Student: The target is the ATP synthase epsilon chain of Prochlorococcus marinus.

Target sequence: MPISLKVLAPNKNVYQGEAEEVILPSTTGQLGVLPGHISLVTAIDIGVLRLRMNSQWQSIALMGGFAEIESDEVIVLVNNAEIGSDIDVQNAEQDLKEAKLVMTKFPENEKNSEKIKALQEISKAEARIQAAKN

Starting binder: MKKVVIIGKELLENLNITDKVIKTMIKEKVQLFKVVVDNDDEISERRRKRILRKLIEELEIILIENGLNTEKTESYIKRMRRVAQ

A model of the two together, with the target as the first chain:
């Protein structure tokens, strides 16, 4: 039996479908989910969710959140997500360039919240590019 | 379970912090409470509470790491945990 996958964001259902395999960008590393996977809750990094069905892979860019796995159901709850095929790769590459330019404003040894935000923007743009290129 | 969203919003309103990036991080965690609570037709109560307990844990870590674990914010965290039991 395939996995039931739902990706939910504020005020929208981003994805709902079946998958033979789901790969999640867990904070502890990539987490592969096949039917029969044990029950768990995990934090989800900024990164790419990959799902396979009928020998075809799809990618979803995730802007962080949580996933809950139980009874071959995967529920992903995120602040934002984009299906890879919907992403304009040129726009995402420009966003990455801009985020990297912002990052050049901070000395390497500086610790502050604005540097953390700049790093997150780089990660978000990288995830979008990766998801768009499948 | 809707109480956890109300308590989270109260925590945000009563944060005494000027750092907009840290405040946004906390706001995003509180927004995830609402996503969990609003999907009661998709996710069972048991599973929603399980997710909320993990979310509350992550929010508390953000508060501690940024020096925001005061008597007041700890009180909000305890109230949220009570709801998610």
């Amino acid at each position: 039996m395939p996995i039931s996958l739902k990706v939910l964001a504020p005020n929208k259902n981003v994805y709902q479908g079946e998958a033979e395999e789901v790969i999640l960008p867990s904070t502890t590393g990539q987490l592969g989910v096949l039917p029969g996977h044990i029950s768990l809750v995990t934090a989800i990094d900024i990164g790419v969710l990959r799902l396979r069905m009928n020998s075809q892979w799809q990618s979803i860019a995730l802007m962080g959140g949580f996933a809950e796995i139980e009874s071959d159901e995967v529920i992903v709850l995120v602040n934002n997500a984009e299906i890879g095929s919907d992403i304009d790769v040129q726009n995402a590459e420009q966003d990455l360039k801009e985020a990297k330019l912002v990052m050049t404003k901070f000395p390497e040894n500086e610790k502050n919240s604005e540097k953390i935000k700049a790093l997150q923007e780089i990660s978000k743009a990288e995830a979008r590019i990766q998801a768009a290129k499948n | 379970m809707k109480k956890v969203v109300i308590i989270g919003k109260e925590l945000l309103e009563n944060l005494n912090i000027t750092d907009k990036v840290i405040k946004t991080m906390i706001k995003e965690k509180v927004q995830l409470f609402k996503v969990v609570v609003d999907n009661d037709d998709e996710i069972s109560e048991r599973r929603r509470k399980r997710i909320l307990r993990k979310l509350i844990e992550e929010l508390e870590i953000i508060l501690i790491e940024n020096g925001l674990n005061t008597e007041k914010t700890e009180s909000y965290i305890k109230r949220m945990r009570r709801v998610a039991q």

All structures and binding effects discussed here are computed, not measured.

What happens in the first round, with the binder replacements E28Y and E58I?

Tutor: Predicted binding is far weaker, so the starting design remains the baseline. Y28 keeps the backbone hydrogen bond to target N79, and I58 still lies against target F66. Binder R50 loses some packing on target S39 and L40, but the contacts don't clearly explain so large a drop.

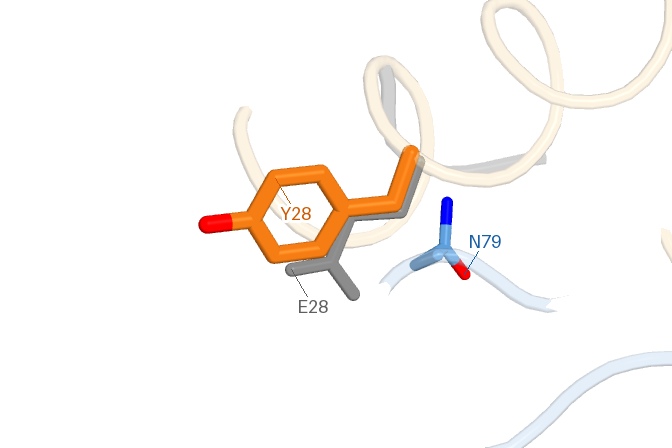
E28Y near target N79, with the old side chain gray, the new one orange and the target's residues blue. Here and below, any dashes link polar atoms that lie close in one sampled model; the text follows the consensus of the predictions, so the two can differ.

Student: What about V35L with K54A?

Tutor: They are predicted to improve binding, and both enter the baseline. On helix 2, the larger leucine meets the same target residues as valine: L8, A9, P10 and L77. On helix 3, alanine keeps target F66 but loses V41. Leucine may fill its hydrophobic patch better, though either replacement could be responsible.

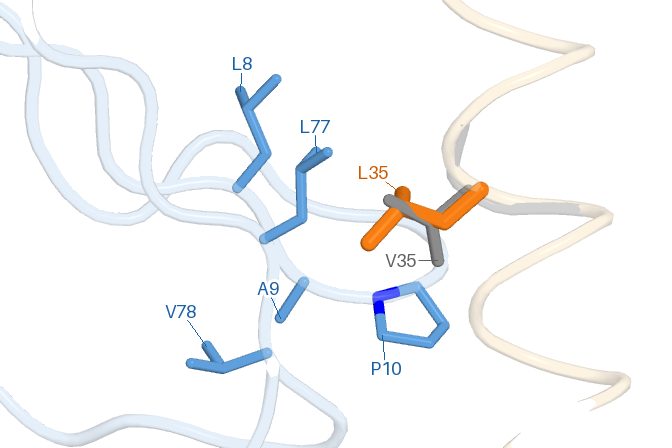
V35L beside target L8, A9, P10, L77 and V78.

Student: And I51R?

Tutor: It is predicted to impair binding severely and is dropped. Isoleucine rests against target E68 and L77, whereas with arginine the binder cannot be placed reliably. A long, charged side chain presumably fits this spot poorly, despite the nearby glutamate.

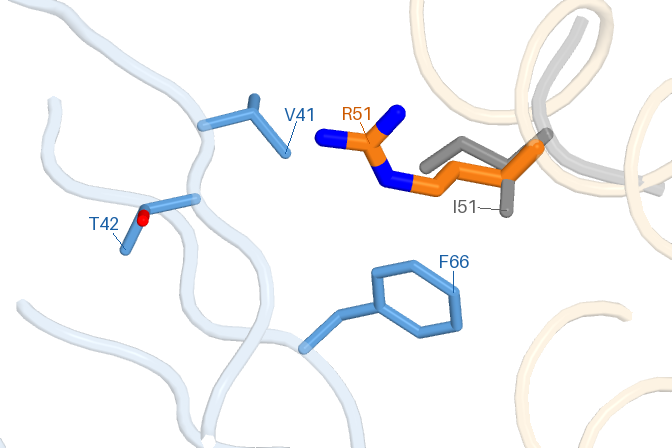
I51R, with the old binder overlaid on the new pose, near target V41, T42 and F66.

Student: How do V21Q and E58V fare?

Tutor: Predicted binding is about the same, so the baseline stands. Glutamine touches target S113 and K117 as valine does, and V58 retains target F66. Neither contact appears sensitive to polarity.

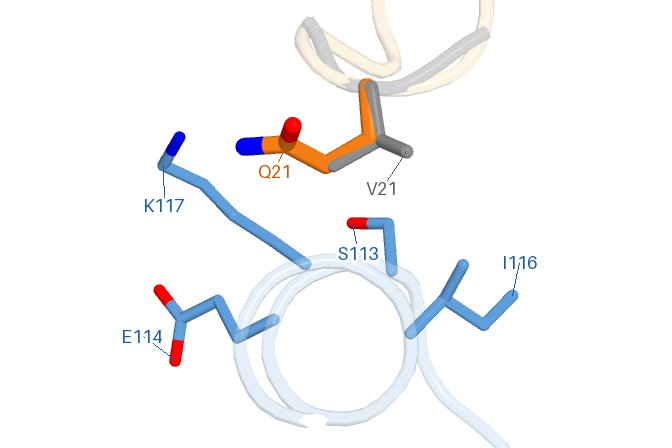
V21Q beside target S113, E114, I116 and K117.

Student: What do F33I and L35T do?

Tutor: They leave predicted binding roughly level, and neither is kept. Binder position 33 has no lasting target contact either way. The smaller, polar threonine loses target L8 and P10, while binder L32 and V36 gain contact with target L77, which may compensate.

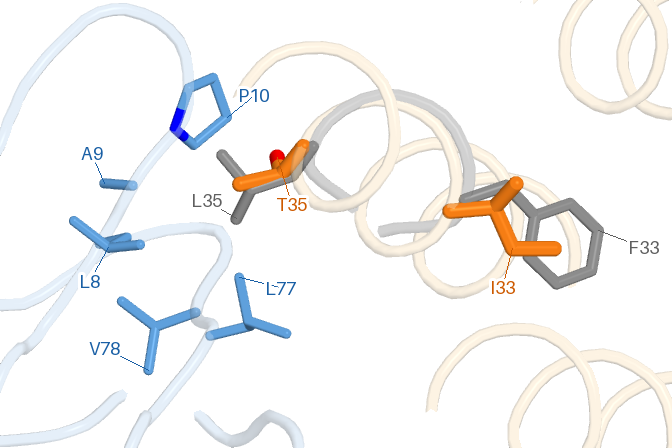
L35T and F33I, with target L8, A9, P10, L77 and V78.

Student: And D19S, in a binder loop?

Tutor: Predicted binding is probably weaker, so aspartate stays. It only grazes target S113 in this baseline, whereas serine forms a hydrogen bond there. That gain doesn't account for the outcome.

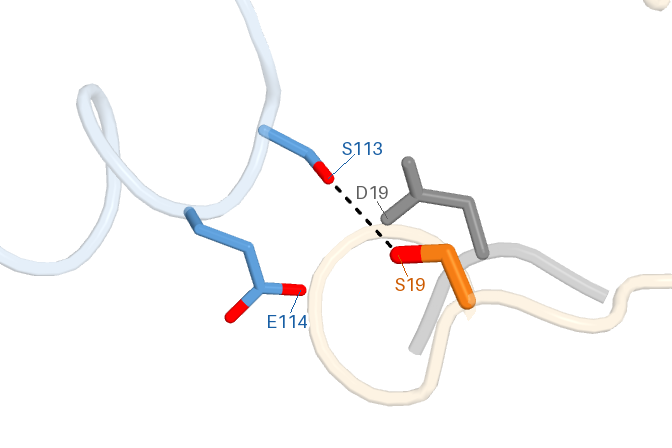
D19S near target S113 and E114.

Student: What about V21I with A54K?

Tutor: The pair is predicted to impair binding and is set aside. I21 adds target E114 to S113 and K117, and K54 regains target V41, but binder E28 loses its backbone hydrogen bond to target N79. Together with round two, this hints that alanine suits position 54 better than lysine, though neither round isolates it.

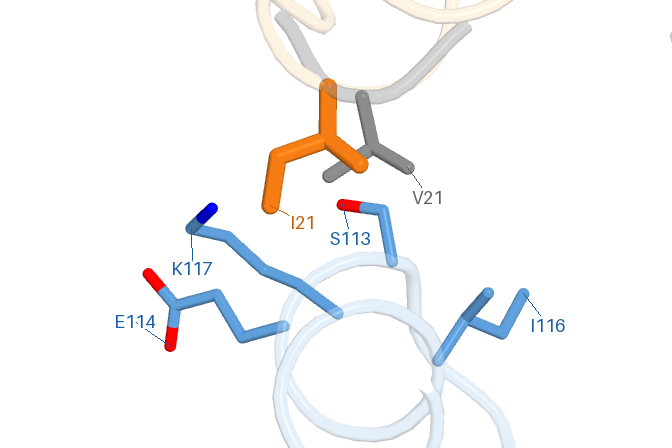
V21I beside target S113, E114, I116 and K117.

Student: What does L55M do?

Tutor: It makes predicted binding stronger and joins the baseline. Both side chains lie against target F66. Methionine is unbranched and flexible, so it may settle more comfortably on the aromatic ring.

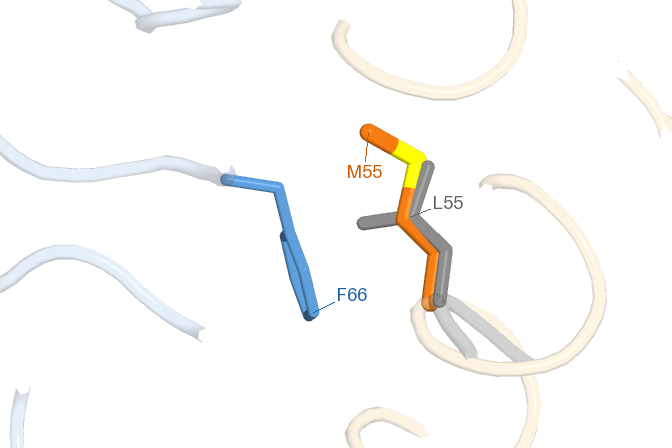
L55M beside target F66.

Student: How about T18D, E42I and R50K together?

Tutor: Predicted binding is slightly stronger, and all three are carried forward. Binder position 18 makes no stable target contact before or after. I42 trades a salt bridge to target K6 for packing against it. K50 keeps the salt bridges to target E68 and E70 but gives up S39 and L40. The small gain can't be assigned to one replacement.

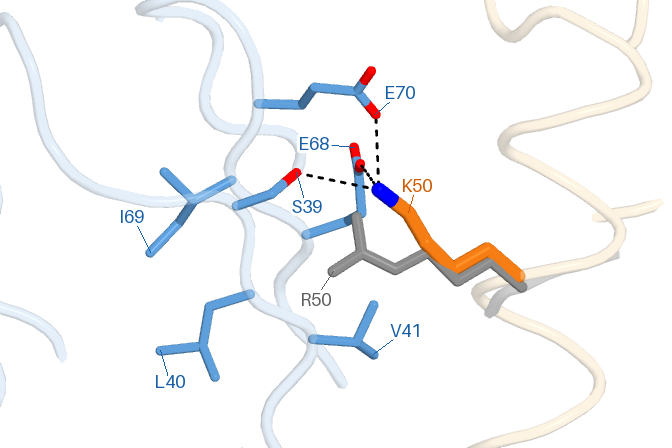
R50K among target S39, L40, V41, E68, I69 and E70.

Student: What if only position 50 goes back, with K50R?

Tutor: Predicted binding hardly moves, and lysine stays. Arginine restores the hydrogen bond to target S39 and the contact with L40, to no evident benefit. The shared positive charge seems to matter more, and the previous gain likely comes from T18D, E42I or both.

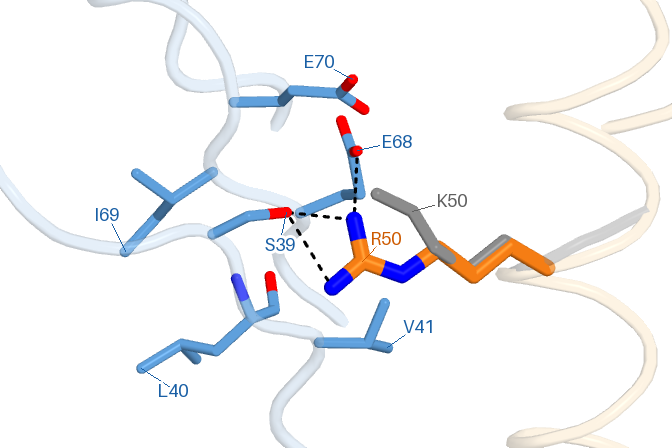
K50R among target S39, L40, V41, E68, I69 and E70.

Student: And K20P with Q31S?

Tutor: There is no clear change in predicted binding, so the baseline holds. Neither residue at binder position 20 steadily engages the target. S31 forms a hydrogen bond to target N79, which glutamine only brushes, but lost packing on target G65 and L77 may offset it.

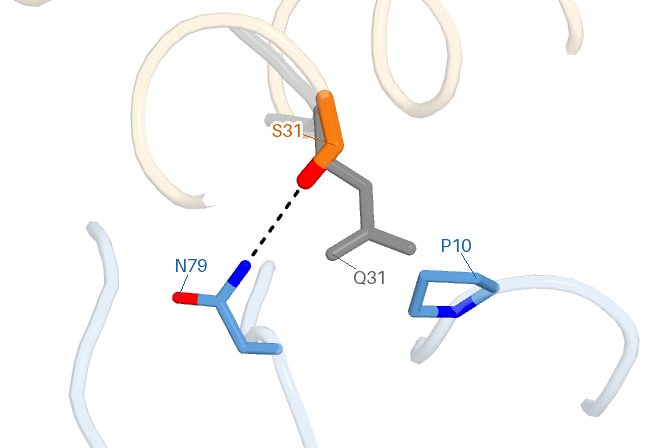
Q31S near target P10 and N79.

Student: What comes of K50N and A54M?

Tutor: Weaker predicted binding, so both are dropped. The short, neutral asparagine loses the salt bridges to target E68 and E70 and scarcely reaches V41. M54 touches target V41 and F66, as alanine does in this baseline. Lost charge pairing is a plausible cause, though extra bulk at 54 could contribute.

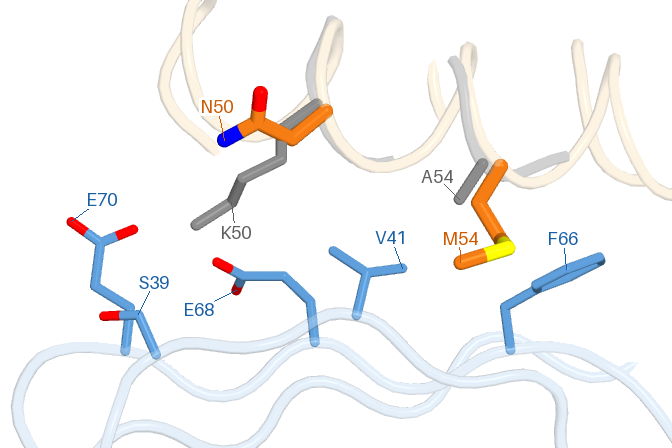
K50N and A54M, with target S39, V41, F66, E68 and E70.

Student: How does M55I fare?

Tutor: Predicted binding is much weaker, and methionine stays. In this baseline it reaches both target F66 and L77, while isoleucine reaches only F66. Binder D19 also comes near the like-charged target E114. Since leucine also trails methionine, this site seems to prefer a long, unbranched side chain.

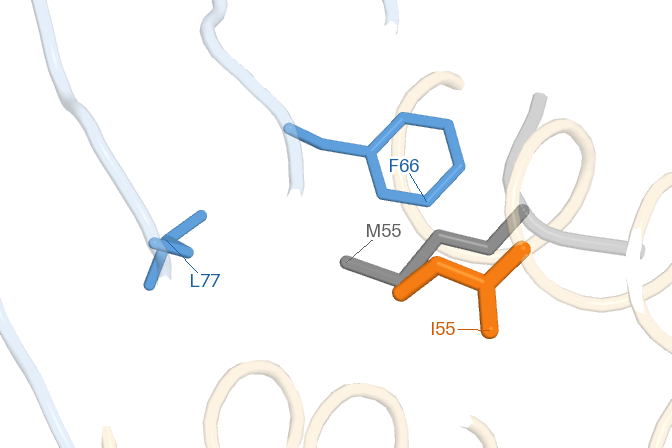
M55I beside target F66 and L77.

Student: What about I17V, Q31T and S44P?

Tutor: Predicted binding is essentially unchanged, and none is adopted. Binder loop positions 17 and 44 have no consistent target contact in either form. Threonine skims target P10 and N79, much as glutamine skims N79, so these positions appear peripheral.

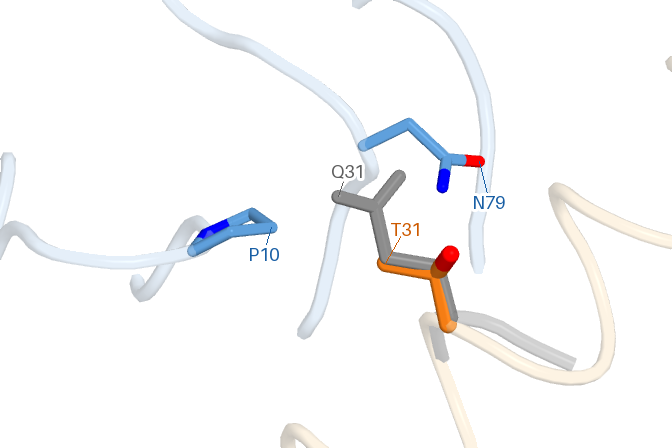
Q31T near target P10 and N79.

Student: And E58F with E65D?

Tutor: The pair is about neutral for predicted binding, so the baseline remains. F58 adds target A43 to the F66 contact, while binder position 65 stays off the interface. With valine also tolerated at 58, E28Y becomes the likelier cause of the drop in round one, although it is never tried alone.

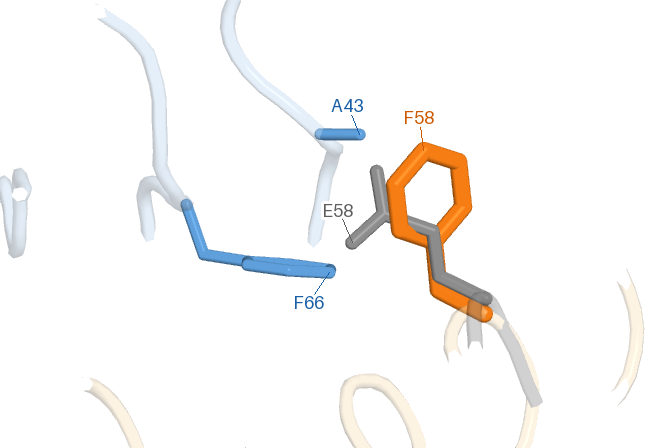
E58F beside target A43 and F66.

Student: What does V21Q do by itself?

Tutor: Predicted binding stays similar, and valine is retained. Glutamine keeps target S113 and K117, adds I116 and forms a hydrogen bond to Q120. Losses elsewhere, including binder D19's hydrogen bond to target S113, may cancel those gains.

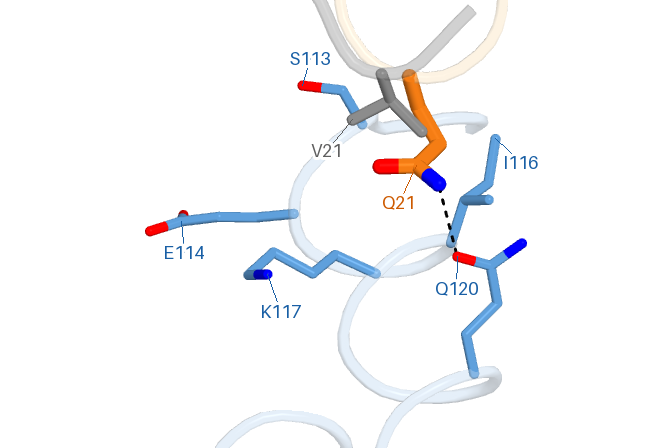
V21Q with target S113, E114, I116, K117 and Q120.

Student: Which design is best overall?

Tutor: The baseline from round nine, carrying T18D, V35L, E42I, R50K, K54A and L55M. Its predicted binding is far stronger than the starting design's, and its interface is modelled with confidence.

Final binder: MKKVVIIGKELLENLNIDDKVIKTMIKEKVQLFKLVVDNDDIISERRRKKILRAMIEELEIILIENGLNTEKTESYIKRMRRVAQ

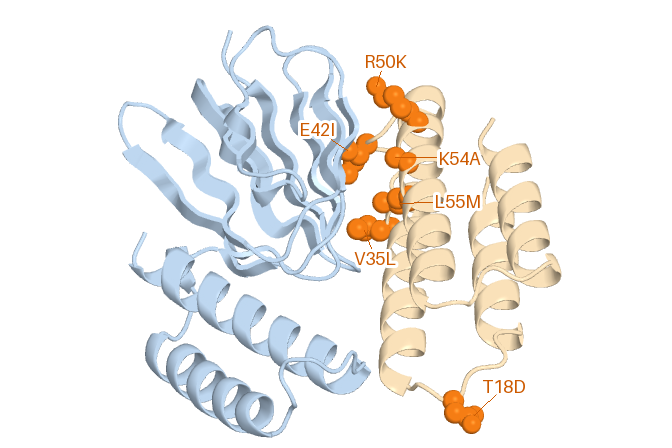
The final complex, with the target pale blue, the binder pale orange and side chains that differ from the start as orange spheres.

Student: So what does this target want from a binder?

Tutor: The predictions favor a hydrophobic core with positive charges beside it. Binder L32, L35, I43, I51 and M55 cover a target surface that includes L8, P10, F66, I75, L77 and V78. The clearest preferences are methionine over leucine or isoleucine at 55, and isoleucine over arginine at 51.

Alongside, binder R46, R47 and K50 pair with the acidic patch formed by target E68, E70 and E73, and either lysine or arginine serves at 50. More tentatively, the predictions favor a small alanine at binder position 54, aspartate at 19 near target S113, and glutamate at 28, whose backbone bonds to target N79. Binder positions 21, 31 and 58 look more permissive.

They argue against putting charge into the core at 51, branching at 55 and, probably, removing the positive charge at 50. Extra hydrogen bonds at the edge of the interface bring no predicted gain in these variants.